Side-chain swaps in a minibinder against a bacterial GNAT family N-acetyltransferase

The starting design is a 65-residue, three-helix minibinder, modelled against two neighbouring surfaces of a bacterial GNAT family N-acetyltransferase. Its structures, and every effect on binding described here, are computed rather than measured.

Target sequence: MGQTSTAIVVRDYRPTDVDALMALFRTAVLQVARRDYTEAQVRAWAGRMDRERWIKRLAARPTFVAEVGGEVAGFSDLEPDGHIDMLFVHADHQGRGVASALFDHILARARAAGLGRLYTEASLTARPFFERHGFTVIAAQDVPVADEVLRNFRMERVL

Starting binder: SEEEEEKRRLLRRYFRRFLRLRRAPGGEDSEEFQRFKQFFEDWLEENFGEYARRFFLRNYFDDGF

The predicted pose of the binder on its target:
Amino acid sequence: MGQTSTAIVVRDYRPTDVDALMALFRTAVLQVARRDYTEAQVRAWAGRMDRERWIKRLAARPTFVAEVGGEVAGFSDLEPDGHIDMLFVHADHQGRGVASALFDHILARARAAGLGRLYTEASLTARPFFERHGFTVIAAQDVPVADEVLRNFRMERVL
Amino acid sequence: SEEEEEKRRLLRRYFRRFLRLRRAPGGEDSEEFQRFKQFFEDWLEENFGEYARRFFLRNYFDDGF
């Protein structure tokens, strides 16, 4: 055991993170989600909000940022009723446990708050992650995003 | 299906109109924009459900969430 892997640190969102999170979201959608959605769909998804709306959205709920080696590698959130609105991992940090670290943090916060369930609207890309973490699909749905329609899945986990 | 194609055709048409009205004189404050917004919200919910309407509002209209 002469070597250690770079630790994943989960912390609260800070307003100074906005530009890094916007860039992370954009690259995750355009590069990673493209495998499950068309180019037109990912462009519509990536461009849906401006900076002002991003600032408002990120401040409106507990938002958590994952760092690897001091760099922003992912983010997620937990609304007071148990809703996870967003979960994104930077394209360069895929497959390194970043999403699991974010979810472990969220689960701990949800249990401390006495929540009875978690729920989300998972993309095609994120659905396998949520299934591995004990969520089940309630329904598929088609969601307009700009002039495109993207399928996602209502999913929940009872705690 | 033919029904799904029609919904996508209408979505493209309505979204283009939303953009046009938003950019017109008066912008979001115009009565024409507000009437169209209400129509479009109702249409979205009827054709894609409540989550779709709420999602669209959070991203493209008011930040009323």

One surface is the target's strand-and-loop segment from Gln141 to Val149. Binder helix 1 lies against it with Arg8, Leu11, Arg12 and Phe15, helix 2 with Leu44 and Phe48, and helix 3 with Tyr51, Ala52 and Phe55. The other is a basic patch of target Arg48, Arg53, Lys56 and Arg57, which meets the end of helix 3 and the binder's tail. Each mutant is built from and compared with the template, the best design so far. Swaps always refer to binder residues.

1. Tyr51Lys is expected to reduce affinity sharply. In the template, this helix 3 ring rests on target Glu121, Gln141 and Val143, whereas the mutant cannot be placed reliably. Lysine could in principle pair with the glutamate, but a flexible chain is probably a poor substitute for a broad aromatic face.

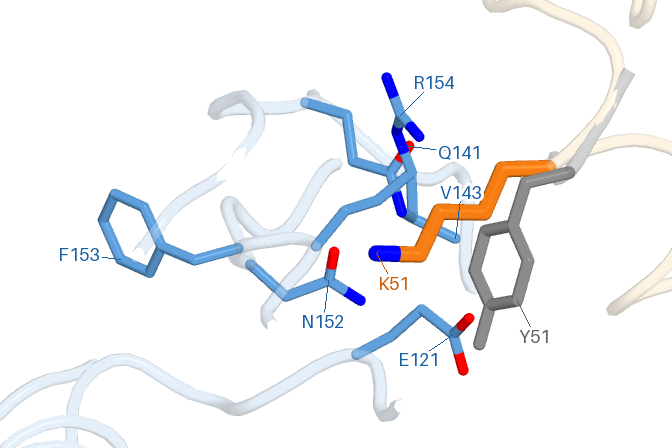
Tyr51Lys laid onto the template's pose near target Glu121, Gln141 and Val143, with the old side chain gray, the new one orange and target residues blue. The close-ups each come from a single predicted structure, whose polar contacts are dashed; a bond that most other predictions lack is treated as absent in the text.

2. Phe15Leu with Asn59Gln is expected to hurt. In helix 1, leucine keeps the contact with target Ala146 but loses Asp147. In helix 3, Asn59 hydrogen-bonds to target Arg48 and Arg57 and lies against Met49, while glutamine only grazes Arg48. The longer amide seems to fit poorly, though either swap could be responsible.

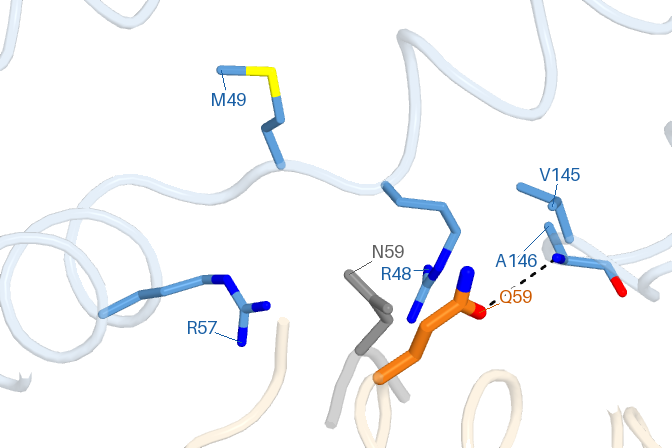
Asn59Gln beside target Arg48, Met49 and Arg57.

3. Combining Arg8Lys, Leu11Ile, Phe15Leu and Tyr60Leu is expected to hurt badly. No dependable pose emerges. The first three alter the helix 1 face that covers target Pro144, Ala146, Asp147 and Val149, and Leu60 lacks a hydroxyl to bond to the Ala146 backbone. Their effects cannot be separated.

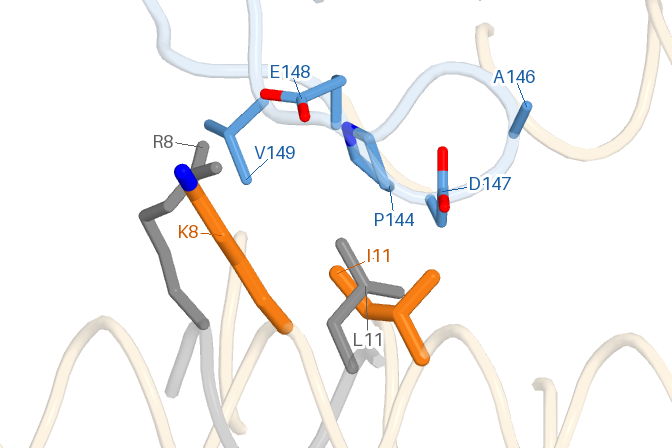
Leu11Ile and Arg8Lys near target Pro144, Asp147 and Val149.

4. A large loss of affinity is expected from Phe15Trp, Leu44Ile, Phe56Leu and Arg58Glu. The binder's position is again uncertain. Glutamate at 58 would face target Asp85, the arginine's salt-bridge partner, with a like charge. That may contribute, as may the altered shapes against target Ala146 and Pro144. Phe56 has no lasting target contact to lose.

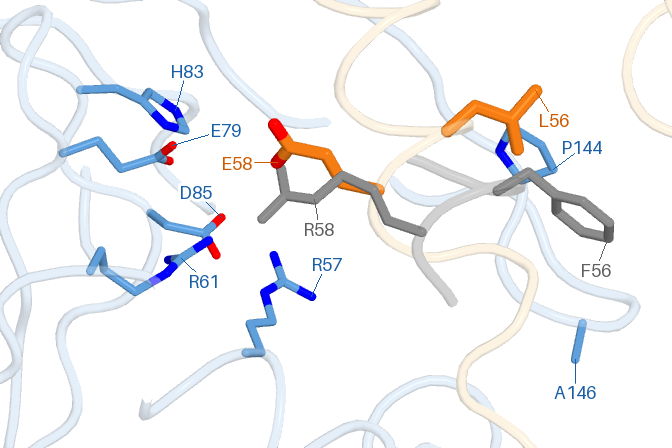
Arg58Glu and Phe56Leu, with target Arg57, Glu79, Asp85 and Pro144.

5. The mutant carrying Phe15Tyr, Leu44Ile, Tyr51Val and Arg58His is expected to reduce affinity. Tyr15 and Ile44 retain their predecessors' partners. Val51 trades target Val143 for Arg154, and His58 gives up the salt bridge to target Asp85, so suspicion falls mainly on these helix 3 swaps.

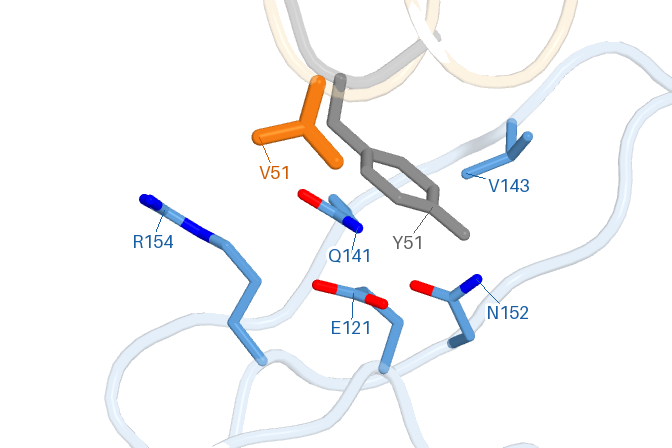
Tyr51Val among target Glu121, Gln141, Val143 and Arg154.

6. Leu11Val, Tyr51Asn, Phe55Tyr and Arg58Gln together are expected to hurt. The model settles on no convincing pose. Smaller side chains at 11 and 51 would cover less of target Pro144 and Val143, and neutral glutamine cannot form a salt bridge with Asp85. The added hydroxyl at 55 cannot be judged in this company.

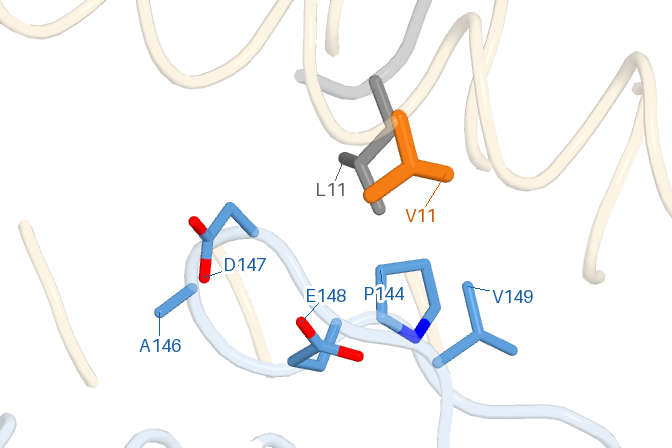
Leu11Val next to target Pro144 and Asp147.

7. Phe15Tyr, Phe55Tyr, Phe61Met and Phe65Leu together are expected to enhance affinity. Tyr15 stays on target Ala146 and Asp147, and Tyr55 on Val143 and Val145, though it leaves Arg48. Met61 loses a backbone hydrogen bond to target Arg53. In the tail, Leu65 now lies along target Lys56 and Arg57, whose long aliphatic stems can suit a hydrophobic partner. No swap can be credited alone, and all four enter the template.

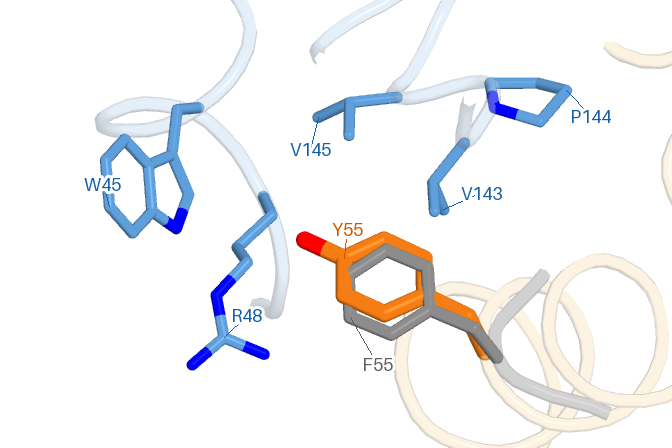
Phe55Tyr beside target Arg48, Val143 and Val145.

8. Arg17Glu with Phe48Tyr is expected to help. Position 17 in helix 1 makes no sustained contact before or after. In helix 2, Tyr48 keeps target Pro144 and Val149 and regains Asp142, which the starting design also touches. A ring with a polar tip plausibly suits this mixed surface, although the charge reversal may also matter. Both swaps are kept.

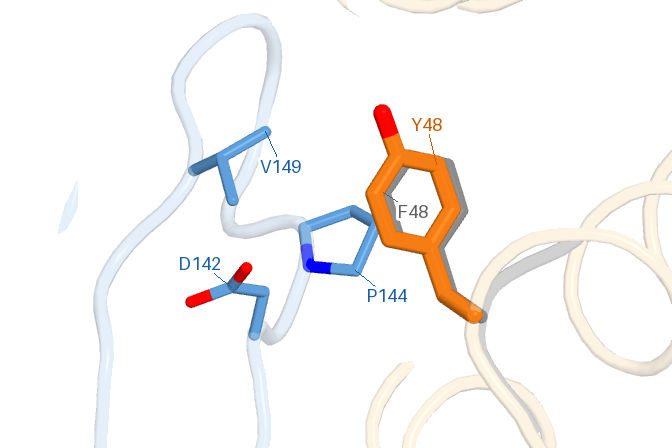
Phe48Tyr against target Asp142, Pro144 and Val149.

9. Pairing Leu11Phe with Asp62Gly is expected to reduce affinity greatly. Phe11 adds a contact with target Val149, but binder Leu44 and Tyr48 come off Pro144, perhaps crowded by the ring. Asp62, which in this template forms the tail's salt bridges to target Arg53 and Lys56, gives way to a residue with no side chain. New polar contacts elsewhere apparently do not compensate.

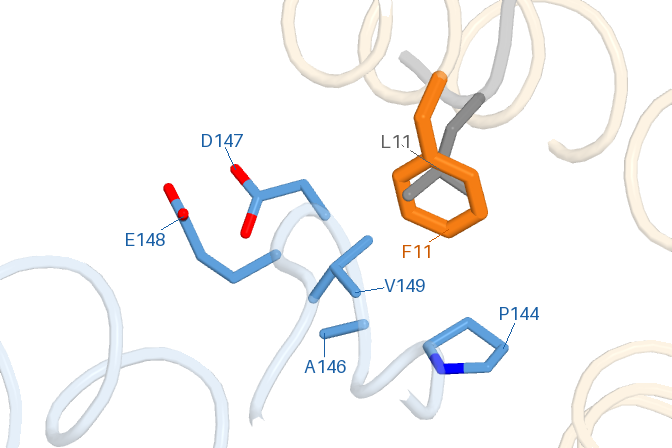
Leu11Phe near target Pro144, Asp147 and Val149.

10. Arg8Ile, Leu44Arg, Tyr51Asp and Tyr60Trp are expected to hurt severely as a set. The binder adopts a different pose. Ile8 still meets target Val149, but Arg44 leaves Pro144, and Asp51 abandons the tyrosine's partners for a salt bridge with Arg154. Trp60 moves onto target Trp45 and Val143, without the hydrogen bonds to Arg53 and Ala146. Placing charges at packing positions may be what unseats the binder.

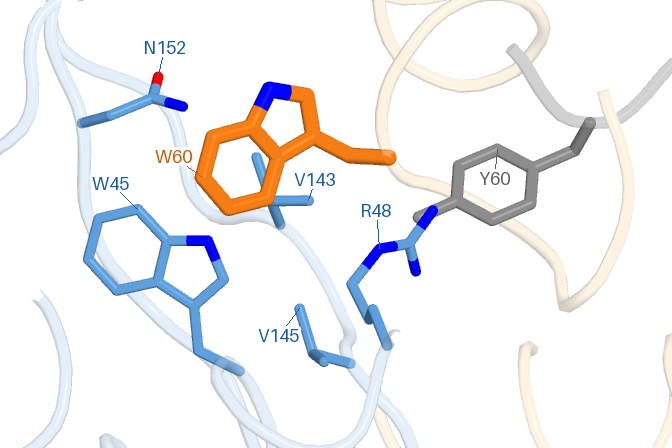
Tyr60Trp near target Trp45, Arg48 and Val143, with the old binder laid onto the new pose.

11. Gln34Lys is expected to leave affinity about the same. Neither side chain at this helix 2 position engages the target steadily, which probably explains why the added charge matters little. The swap is not kept.

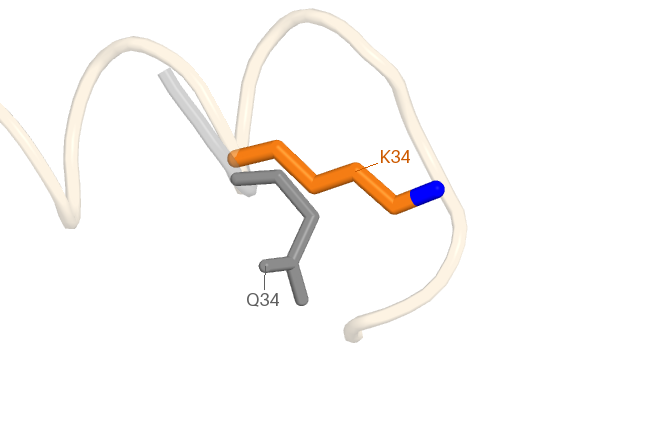
Gln34Lys, with no target residue close enough to be drawn.

12. With Arg22Lys, Glu28Asp, Tyr48Met and Leu65Ala, a steep fall in affinity is expected. Lys22 no longer holds a like charge near target Arg53, but the shorter Asp28 loses a loop salt bridge to that residue, and binder Asp62 loses its own. Met48 exchanges target Asp142 for Val143, and Ala65 falls short of Arg57. A weaker hold on the basic patch is one likely cause.

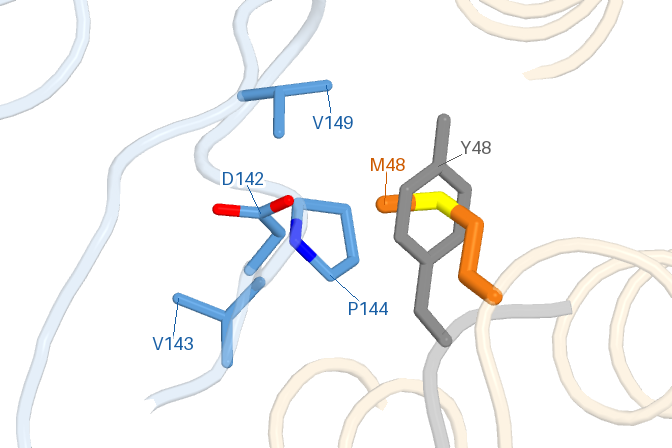
Tyr48Met over target Asp142, Val143, Pro144 and Val149.

13. Met61Asp alone is expected to hurt. The methionine, late in helix 3, only brushes target Arg53. Aspartate touches Arg48 without forming a salt bridge, while binder Glu28 loses its pairing with Arg53 and binder Arg58 its pairing with target Glu79. An extra acid near the basic patch seems to disturb the existing pairs.

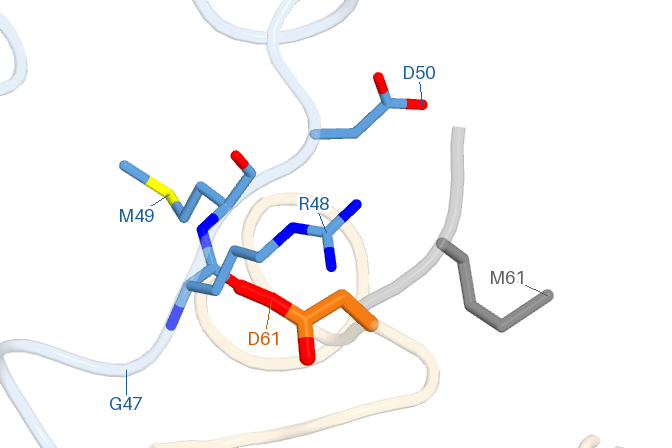
Met61Asp near target Arg48 and Met49, with the old binder laid onto the new pose.

14. Asn59Phe is expected to cause a large drop in affinity. The ring cannot reproduce the amide's hydrogen bonds to target Arg48 and Arg57, and it barely reaches Arg57. Together with the earlier glutamine, this suggests that the site needs both polarity and a short side chain.

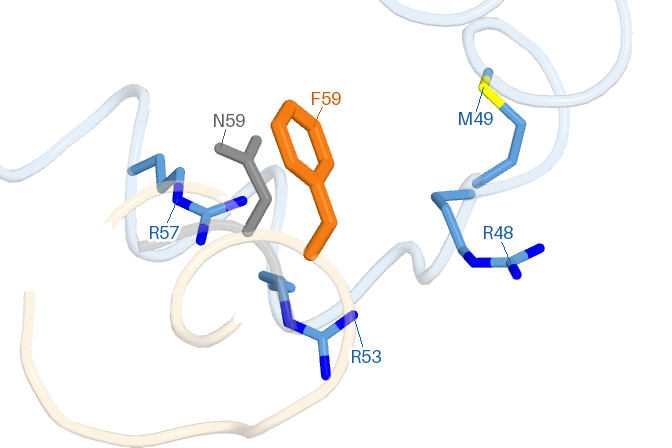
Asn59Phe among target Arg48, Met49, Arg53 and Arg57.

15. The combination of Leu11Met, Glu28Asp, Tyr51His and Ala52Gly is expected to hurt greatly. Met11 keeps target Pro144 but loses Asp147, and Asp28 again misses Arg53. His51 hydrogen-bonds to target Arg154 instead of covering Glu121, Gln141 and Val143. Gly52 is as marginal a contact as the alanine, but glycine may also loosen helix 3.

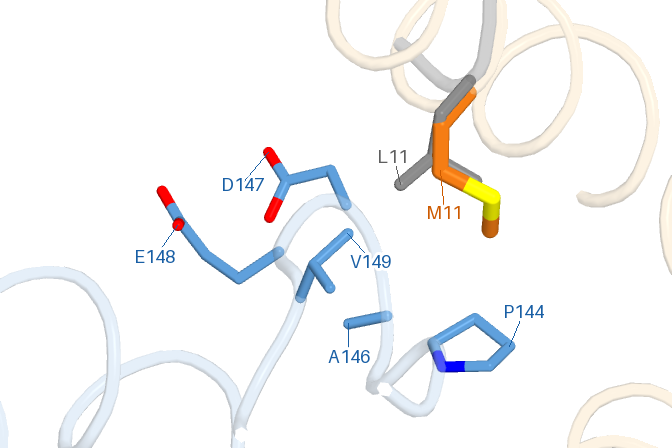
Leu11Met beside target Pro144 and Asp147.

16. Little change in affinity is expected from Asp29Glu. This loop position keeps its charge and stays clear of the target. A salt bridge appears between binder Arg8 and target Glu148 without evident benefit, and the template stands.

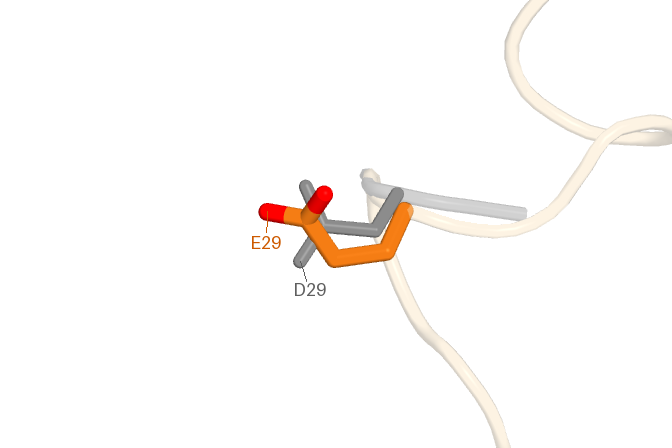
Asp29Glu, too far from the target for any of its residues to be drawn.

17. Arg58Ala with Leu65Met is expected to reduce affinity. Although Arg58 sits near the like charges of target Arg57 and Arg61, it forms salt bridges with Glu79 and Asp85. Alanine offers only a backbone hydrogen bond to Arg53. Met65 leaves target Arg57 and skims Lys56. The arginine's attractions may outweigh its repulsions, but the tail swap clouds the comparison.

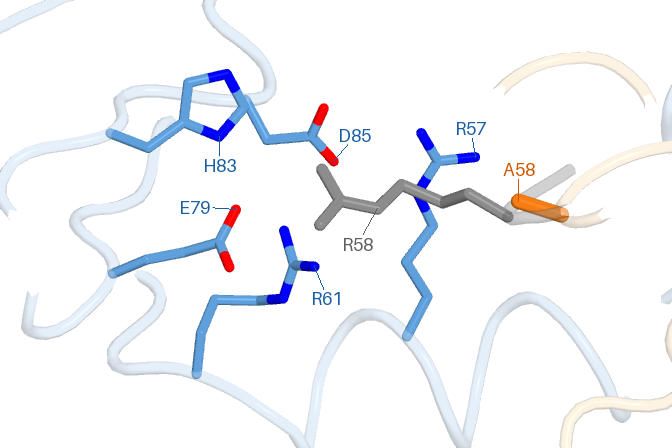
Arg58Ala near target Arg57, Arg61, Glu79 and Asp85.

18. Arg22Met, Leu44Val, Tyr48Ser and Asp62Leu are jointly expected to lower affinity drastically. The pose shifts: the smaller Val44 and Ser48 both lose target Pro144, and helix 1 comes away from Asp147. Met22 removes a like charge near target Arg53, but Leu62 replaces the salt bridges to Arg53 and Lys56 with packing against Arg48 and Arg57. Both surfaces appear to suffer.

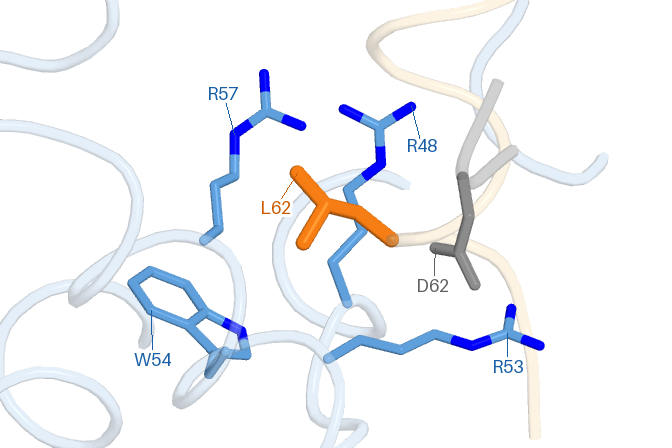
Asp62Leu near target Arg48, Arg53 and Arg57, with the old binder laid onto the new pose.

19. Asp63Glu is expected to enhance affinity. By this stage, position 63 in the tail has no regular target contact with either side chain. Neighbouring Asp62 gains packing against target Arg53 while Leu65 leaves Arg57, so the contacts offer no clear explanation. The swap is kept.

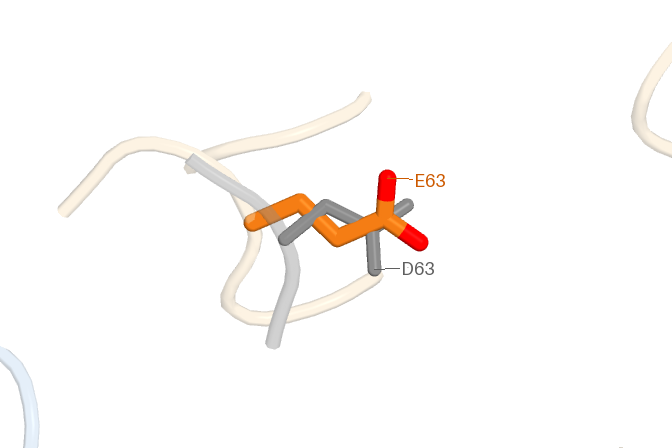
Asp63Glu, with no target residue near enough to be shown.

This last mutant is the best design overall, with a confidently modelled interface and a predicted affinity far above that of the start. It carries Phe15Tyr, Arg17Glu, Phe48Tyr, Phe55Tyr, Phe61Met, Asp63Glu and Phe65Leu.

Final binder: SEEEEEKRRLLRRYYREFLRLRRAPGGEDSEEFQRFKQFFEDWLEENYGEYARRYFLRNYMDEGL

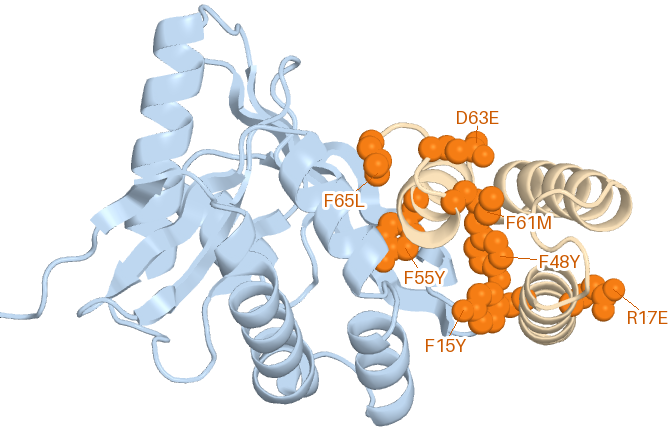
The final complex, with the target pale blue, the binder pale orange and the side chains that differ from the start as orange spheres.

Along the target's Gln141 to Val149 segment, the predictions favor close-fitting hydrophobic and aromatic side chains. Binder Leu11, Leu44 and Tyr48 surround target Pro144, Tyr15 covers Ala146 and Asp147, Tyr51 spans Glu121, Gln141 and Val143, and Tyr55 lies on Val143 and Val145. Tyr60 hydrogen-bonds to the Ala146 backbone.

At the basic patch, they favor polar groups of the right reach: binder Asn59 between target Arg48 and Arg57, Glu28 facing Arg53, and Asp62 facing Arg53 and Lys56. Binder Arg58 pairs with the nearby target Glu79, and Leu65 rests against Lys56.

The clearest things to avoid, each tested alone, are lysine at binder position 51, phenylalanine at 59 and aspartate at 61. Mutants with several swaps also argue, less directly, against shrinking or charging the side chains around target Pro144, shortening binder Glu28, and removing the charge at 58 or 62.